A glutamate on a loop of the sensor protein CitS, from Halalkalibacterium halodurans, marked this site, meeting arginines from the heavy chain of an antibody Fv. Next to it lay a face of strands that mixed acidic and hydrophobic side chains. All structures here were modelled, and every effect on binding was judged from those models, not measured.

The target sequence: AQTHEFSNKLNTISGFLQLGKIDEAVDFIQKERKIQQEWIHFFIERVNDPTVSAVLLGKISQAQELGIDVDIDPSSQLLTPLQERQQELLVTMIGNLLENAFDALLASGIENKKIYISFTDMGDDFIFEVEDNGPGIPPQLMESIFEEGFSTKEGTHRGFGLALVKKAVHELGGAIFLEEGELGGACFVLTIPKHE

The starting Fv: VH: EVQLVESGGGLVQPGGSLRLSCAASGFTFSIYHIHWVRQAPGKGLEWVARISPSHGYTRYADSVKGRFTISADTSKNTAYLQMNSLRAEDTAVYYCARGGHRQPFDSWGQGTLVTVSS VL: DIQMTQSPSSLSASVGDRVTITCRASQSIYGFVAWYQQKPGKAPKLLIQSASKLESGVPSRFSGSRSGTDFTLTISSLQPEDFATYYCQQHESWPRTFGQGTKVEIK

Computed backbone of the complex, before any changes:
């Protein structure tokens, strides 16, 4: 029942977008997800790619339903046009990094779940960061978390997300690495050269 | 117009304490990072501390960890630097600066002088 | 910590001269370098961020460039108001670190 209702909602959004009815698609999404107008204005002003904006808005809505507090650094911007392949792979990488953060936080039992997102296009590279206040990554695991099939989760070995991010970012000539974050958990950083 | 105004500097003996204030105006205080950067007389610039006022997250230079505490009051658009266990090498002009994540310091206050002398 | 090694520590120049100041990072910081100008008794002023992006209101005679971990600030034709101390600063990671400064003096 929820799967059919979800599919119908996606078709409605797709229909608005295909007809060029952007305001109606936004209104529908806001009503269904209770997304704040401040998020919509932020993305209109600060992100010049509608596909990246849609993925981020969708993930923010998902986080709200999961009880996860998401913040984006207000100085973030992505105004430099993305090449088609950059856009395609960046959307995939953003989705996988955020799903990884959701999974880590939901498994952790931490009461006050937080995610912090930051991105910029002001330098020679696009930089994108996803940080959580979860358990973090022990130093001895830092290289192996990007291996295909790696997982610390019970019984599934469904560690394809970070491996896919590593492959995708390397295809773009960039890199992914783990930094110490502000929140005490994992902080994944993507770097993608704007050219080549 | 973005403005940052520091206050609270003065003369203090080694081992003493002092609290600096940075009053901000002309921008949305809570969404920027606020920093303290110091400059000893005739010397270069040294980053001291940073706070994200909306999140309360802080960072400190190793030279001041455990002695200095940065804080912010978003209702007053003001950041603070509580300096304890002061040493002669803490003598400097202390600047308040605005920045962001992986952003430079795009606005600076006028600075306030702290002199630590026996 | 990332060390920013700036050179020279001082230089003397005449109005109209081309001035070049260099800064080397101890490790990769991509292009996240800022340049500041500081006049005596005043706070630093941001001139350039991200290695080469000029801040609004900064004269076009200022430019920045990057080659790997080497960064350069160039003033193409020095003006009387450009006599100051210049600092590079990496804005990639914590702690933020500055070069030692370059004092540009009138000859």
């Amino acid at each position: 029942a929820q799967t059919h209702e979800f599919s119908n909602k996606l078709n409605t959004i797709s229909g608005f977008l295909q007809l060029g009815k952007i305001d109606e698609a936004v209104d529908f999404i806001q009503k269904e997800r209770k997304i704040q107008q401040e998020w919509i204005h932020f993305f209109i002003e600060r992100v010049n790619d509608p596909t990246v904006s849609a993925v981020l808005l969708g993930k923010i809505s998902q986080a709200q339903e999961l009880g996860i507090d998401v913040d984006i650094d207000p100085s973030s911007q992505l105004l430099t046009p993305l090449q088609e392949r950059q856009q395609e792979l960046l959307v995939t990488m953003i989705g996988n990094l955020l799903e990884n953060a959701f999974d880590a936080l939901l498994a952790s039992g931490i009461e006050n779940k937080k995610i912090y997102i930051s991105f910029t296009d002001m330098g020679d590279d696009f930089i994108f960061e996803v940080e959580d206040n979860g358990p973090g990554i022990p130093p001895q695991l830092m290289e192996s978390i990007f291996e295909e099939g790696f997982s610390t989760k019970e019984g599934t070995h469904r560690g394809f997300g970070l491996a896919l991010v590593k492959k995708a970012v390397h295809e773009l000539g960039g890199a992914i690495f783990l930094e110490e974050g502000e929140l005490g958990g994992a902080c994944f950083v993507l770097t993608i050269p704007k050219h080549e | 117009e973005v403005q940052l105004v520091e206050s609270g500097g003065g003369l203090v003996q080694p081992g003493g304490s002092l609290r600096l204030s940075c009053a901000a105006s002309g921008f949305t205080f809570s969404i920027y990072h606020i920093h303290w950067v110091r400059q000893a007389p005739g010397k270069g610039l040294e980053w001291v501390a940073r706070i994200s006022p909306s999140h309360g997250y802080t960072r400190y230079a190793d030279s001041v960890k455990g002695r200095f505490t940065i804080s912010a009051d978003t209702s007053k658009n003001t950041a603070y630097l509580q300096m304890n266990s002061l040493r002669a090498e803490d003598t400097a002009v202390y600047y308040c600066a605005r920045g962001g994540h992986r952003q430079p310091f795009d606005s600076w206050g006028q600075g306030t002088l702290v002199t630590v002398s026996s | 910590d990332i060390q920013m090694t700036q050179s020279p520590s001082s230089l003397s120049a005449s109005v109209g001269d081309r001035v070049t100041i260099t800064c080397r990072a101890s490790q990769s910081i991509y292009g996240f370098v800022a340049w500041y100008q500081q006049k005596p008794g005043k706070a630093p002023k941001l001139l350039i961020q991200s290695a080469s992006k000029l801040e609004s209101g900064v004269p076009s005679r200022f430019s920045g460039s990057r080659s790997g971990t080497d960064f350069t600030l160039t003033i193409s034709s020095l003006q009387p108001e450009d006599f100051a101390t210049y600092y590079c600063q990496q804005h990639e990671s914590w702690p933020r670190t500055f070069g030692q400064g370059t004092k540009v003096e009138i000859k």

Binder residues carry the prefix H: for heavy or L: for light, and target residues carry none. Numbering is sequential along each chain.

Step 1 combined H to Y at position H:33 with G to N at position L:31, and the predicted effect was strongly negative. In CDR-H1, H:H33 had grazed D73 and Y116, while L:G31 in CDR-L1 had just reached D124. The variant could not be placed reliably on the target, leaving no new contacts to interpret. Either larger side chain may have been hard to accommodate, but neither was tried alone. The starting design remained the current lead.

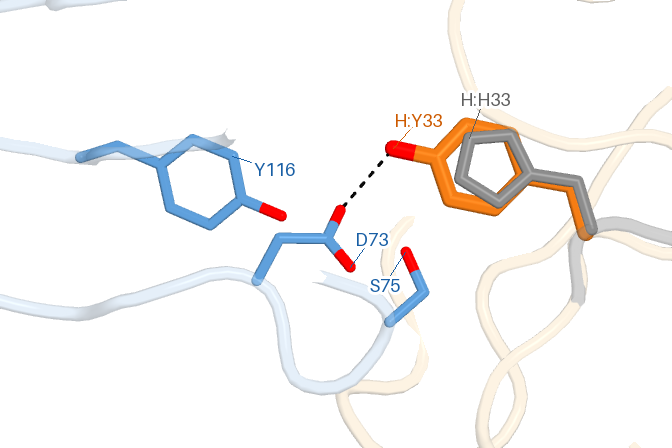
H to Y at position H:33 near D73, S75 and Y116, with the old binder laid onto the new pose, the old side chain gray, the new one orange and target residues blue. These views use one predicted model apiece and draw its polar contacts as dashes; the discussion ignores those that don't recur across predictions.

Step 2 paired H to L at position H:55 with S to G at position L:50, for a strongly positive predicted effect. H:H55 in CDR-H2 had rested against D71; leucine kept that contact and added P74 and Y116, whose rings plausibly suited a nonpolar partner. In CDR-L2, L:S50 had hydrogen-bonded to the M122 backbone, whereas glycine only skimmed M122, G123 and D124. The gain could not be assigned to either replacement alone, and both passed into the current lead.

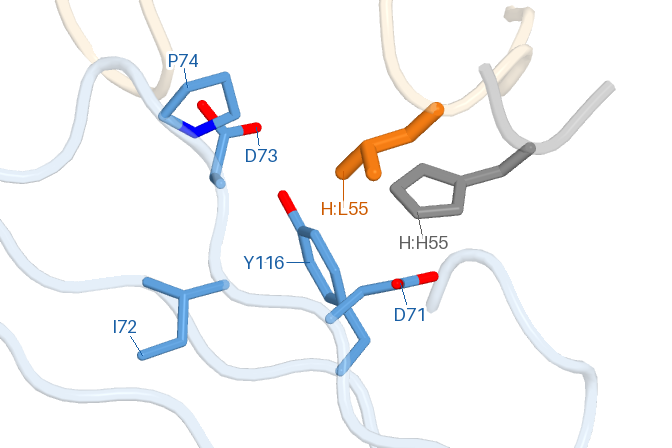
H to L at position H:55, with D71, P74 and Y116 among the surrounding residues.

Step 3, Q to A at position L:49, was predicted to be neutral. This framework glutamine had only brushed M122 in the current lead, and alanine made no lasting target contact. There was apparently little to lose by shortening it, and the glutamine stayed.

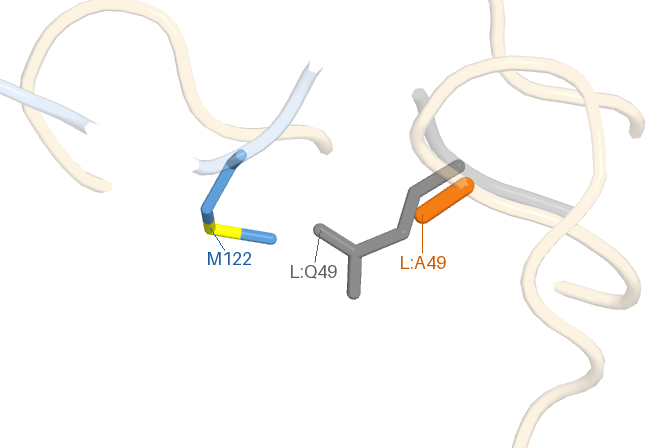
Q to A at position L:49, beside M122.

In step 4, Q to M at position L:49 also had essentially no predicted effect. Methionine settled against M122, a reasonable pairing of flexible, nonpolar side chains. Elsewhere, L:G50 gained a backbone hydrogen bond with D124, but L:K53 came near the similarly charged K194. These changes may have offset one another, and the replacement was not kept.

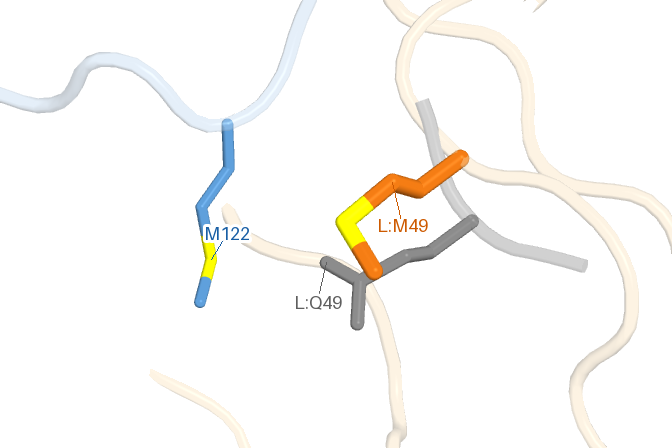
Q to M at position L:49, beside M122.

Step 5 made the replacement F to I at position L:32, and its predicted effect was positive. The CDR-L1 phenylalanine had lain across T120, M122, G123 and I127, while isoleucine touched only I127. Its neighbours, however, engaged more closely: L:I29 reached F177, and L:Y30 gained contact with I127 and a hydrogen bond to E179. L:E92 also no longer sat close to the like charge of E179. The smaller side chain may have let the whole loop seat better, which shows why a residue's own contacts can mislead. L:I32 joined the current lead.

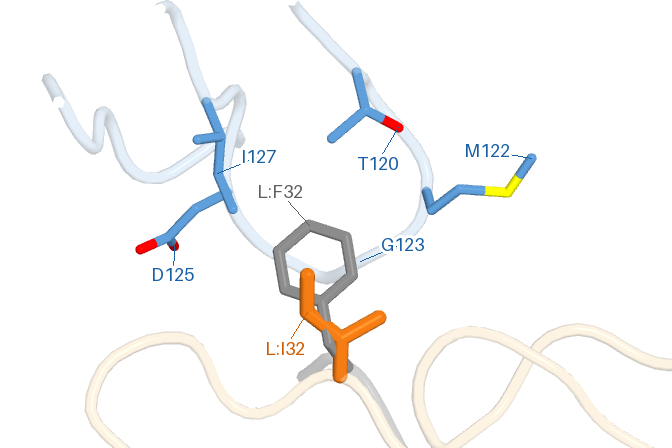
F to I at position L:32, shown with T120, M122, G123 and I127.

For step 6, E to S at position L:92, the predicted effect was probably negative. The CDR-L3 glutamate had held no persistent target contact, and serine came only into glancing contact with E179. Although the heavy chain gained hydrogen bonds, H:R102 and L:Y30 both lost their packing against I127, and L:I29 left F177. A looser fit over this hydrophobic patch may have been the cost. The current lead was unchanged.

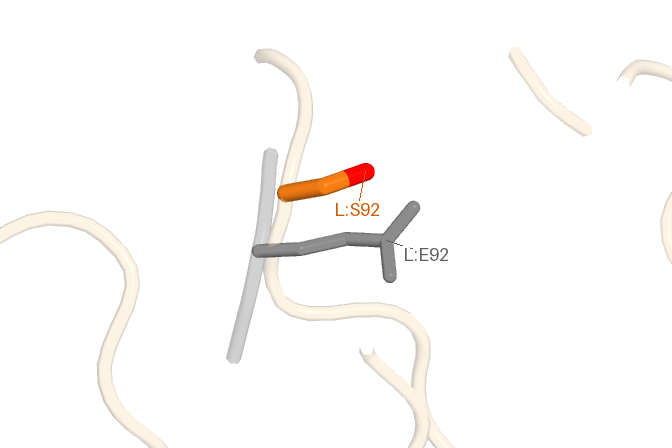
E to S at position L:92, with no target residue close enough to be drawn.

Step 7 tried E to Y at position L:92, with a negative predicted effect. Unlike glutamate, tyrosine engaged the target, leaning on I127 and hydrogen-bonding to E179. Meanwhile H:H101 lost its packing and hydrogen bond with E129, and H:I31 lost its backbone hydrogen bond with S75. The local gain seemed to come at the heavy chain's expense, and tyrosine was set aside.

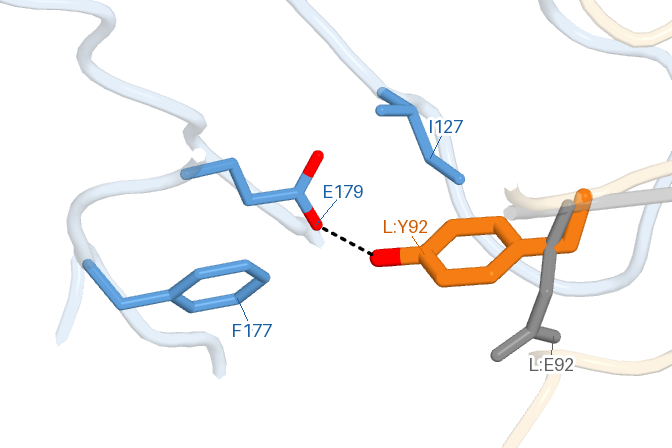
E to Y at position L:92, near I127, F177 and E179.

E to D at position L:92, in step 8, left predicted binding about where it was. Neither acid made a stable target contact, although H:R102 lost its packing against I127 in the variant. The acids thus ranked above tyrosine and probably serine, a preference that direct contacts did not explain. L:E92 was retained.

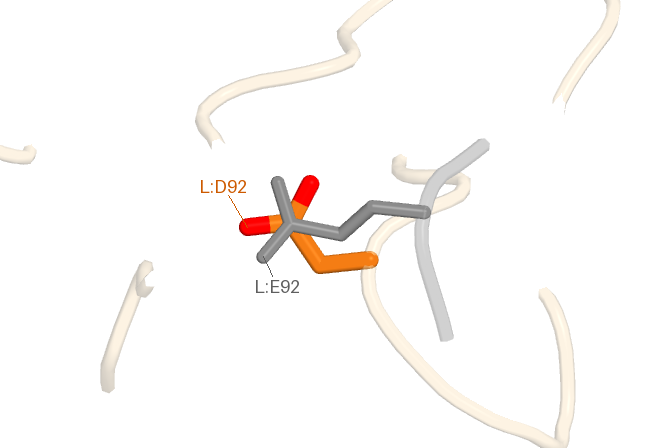
E to D at position L:92, with no target residue within drawing range.

Step 9 turned to CDR-H3 with H to D at position H:101, and the predicted effect was negative. Histidine had packed against and hydrogen-bonded to both S118 and E129, while its backbone bonded to S75. Aspartate preserved the bonds to S75 and S118 but placed a negative charge near D73 and E129. Repulsion, together with the lost E129 bond, was a likely cause. The current lead kept its histidine.

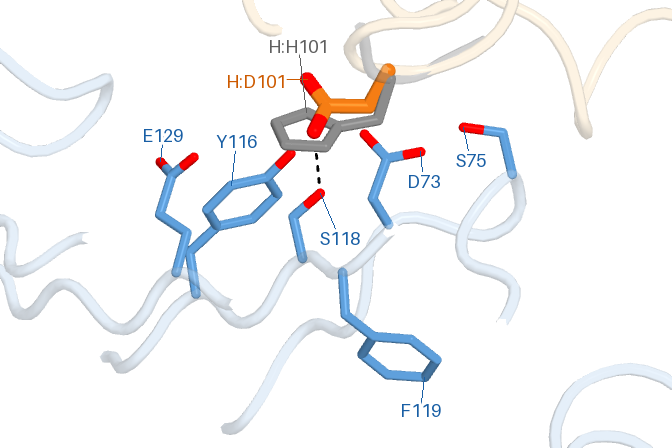
H to D at position H:101, among D73, S75, S118 and E129.

The prediction for step 10, H to T at position H:101, was negative as well. Threonine nestled against D73, S75, S76 and S118 but lacked histidine's contacts with E129, and neighbouring H:R102 lost its salt bridge to E179. Because threonine is uncharged, the result suggested that reaching E129 mattered in addition to avoiding repulsion. This replacement was dropped too.

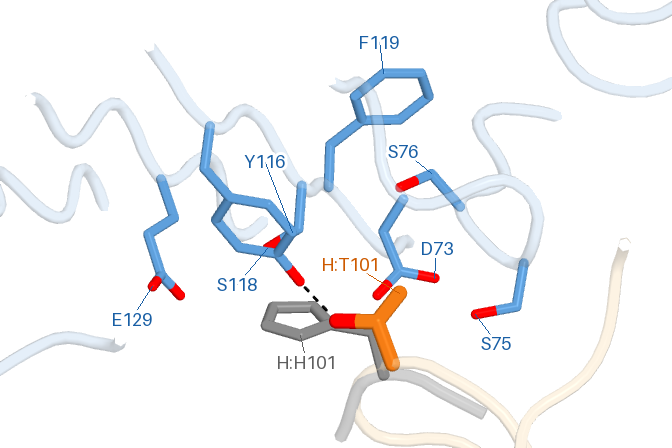
H to T at position H:101, shown with D73, S75, S76, S118 and E129.

Step 11, H to Y at position H:101, had a slightly positive predicted effect. Tyrosine kept the backbone bond to S75, the packing against S118 and E129, and a hydrogen bond to E129. It gave up the S118 hydrogen bond but extended over F119 and T120. A larger ring with a polar tip plausibly covered more of the strand while still satisfying the acid. H:Y101 entered the current lead.

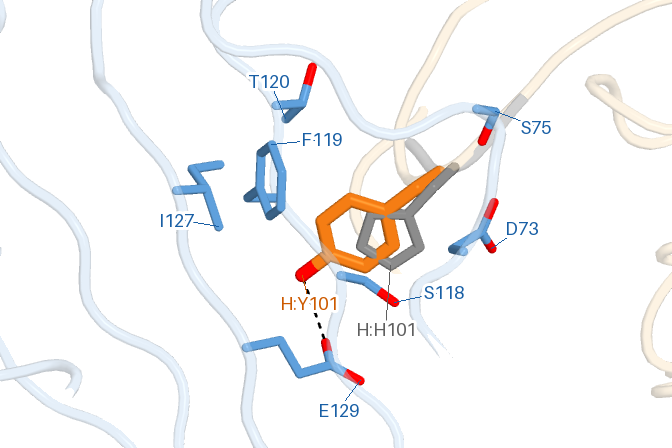
H to Y at position H:101, alongside S75, S118, F119, T120 and E129.

With Y to S at position H:101 in step 12, the predicted effect was negative. Serine touched D73, hydrogen-bonded to S118 and retained the backbone bond to S75, but tyrosine's packing along the strand and its hold on E129 were gone. Like aspartate and threonine, serine appeared too short to span this surface, and tyrosine stayed.

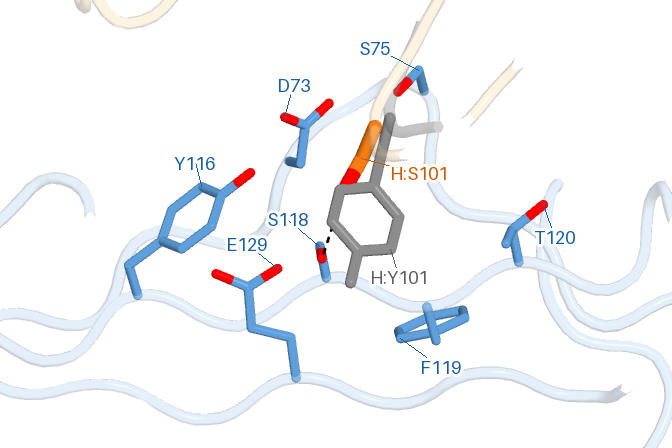
Y to S at position H:101, near D73, S75, S118, T120 and E129.

Step 13 introduced Y to K at position L:30 and came out neutral in the prediction. The CDR-L1 tyrosine had covered I127, F177, E179, V189 and T191 and hydrogen-bonded to E179. Lysine still lay against F177 and T191 and formed a salt bridge with E179. Charge pairing may have compensated for the reduced packing, but the current lead kept L:Y30.

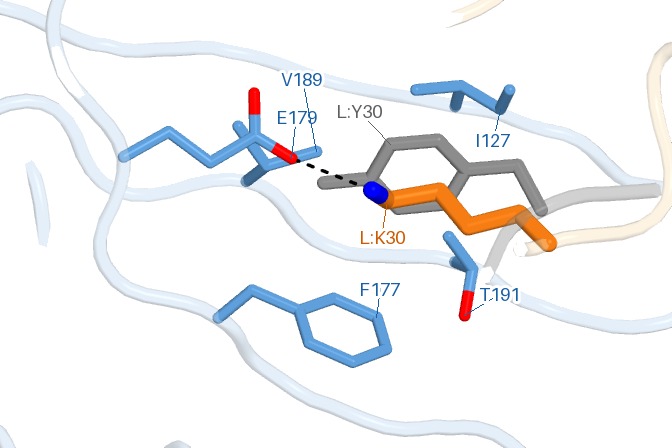
Y to K at position L:30, with I127, F177, E179, V189 and T191.

In step 14, R to Y at position H:50 made little predicted difference. The CDR-H2 arginine's salt bridge with E182 became a hydrogen bond from tyrosine. H:R59 also paired with this loop glutamate, which may have made a neutral donor sufficient at H:50. The replacement was not carried forward.

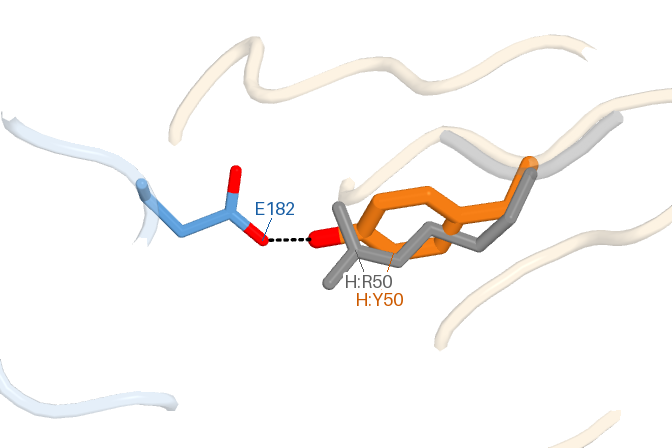
R to Y at position H:50, beside E182.

The best design overall was the one from step 11, which ranked far above the start and had a confidently predicted interface. It carried H:L55, H:Y101, L:I32 and L:G50.

Its sequence: VH: EVQLVESGGGLVQPGGSLRLSCAASGFTFSIYHIHWVRQAPGKGLEWVARISPSLGYTRYADSVKGRFTISADTSKNTAYLQMNSLRAEDTAVYYCARGGYRQPFDSWGQGTLVTVSS VL: DIQMTQSPSSLSASVGDRVTITCRASQSIYGIVAWYQQKPGKAPKLLIQGASKLESGVPSRFSGSRSGTDFTLTISSLQPEDFATYYCQQHESWPRTFGQGTKVEIK

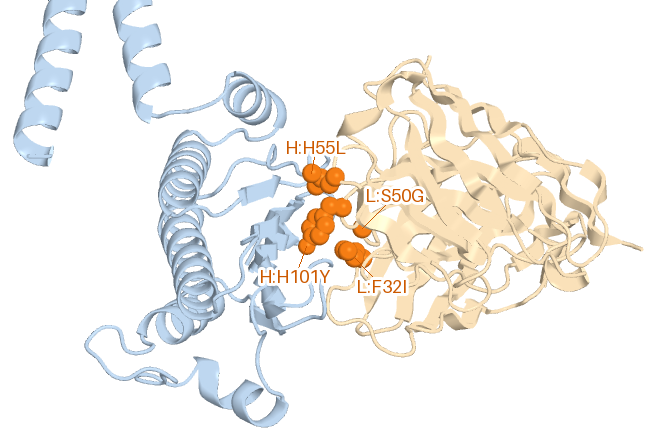
The whole final complex, with the target pale blue, the binder pale orange and side chains that differ from the start as orange spheres.

Taken together, the predictions favored a binder that covered the target's nonpolar surfaces while offering hydrogen-bond donors or positive charges to its acids. The clearest preference was at H:101, for a ring able to reach and hydrogen-bond to E129, with tyrosine slightly ahead of histidine. At L:32 they favored isoleucine over phenylalanine. Leucine at H:55, against P74 and Y116, was favored together with glycine at L:50, though their shares remained unresolved.

In the modelled interface, H:R102 paired with E129 and E179, and H:R59 with E182, but neither arginine was varied. H:50 accepted arginine or tyrosine, L:30 accepted tyrosine or lysine, and L:49 was indifferent among the residues tried. The predictions argued against short or acidic side chains at H:101, against exchanging the acid at L:92 for tyrosine or probably serine, and against combining tyrosine at H:33 with asparagine at L:31.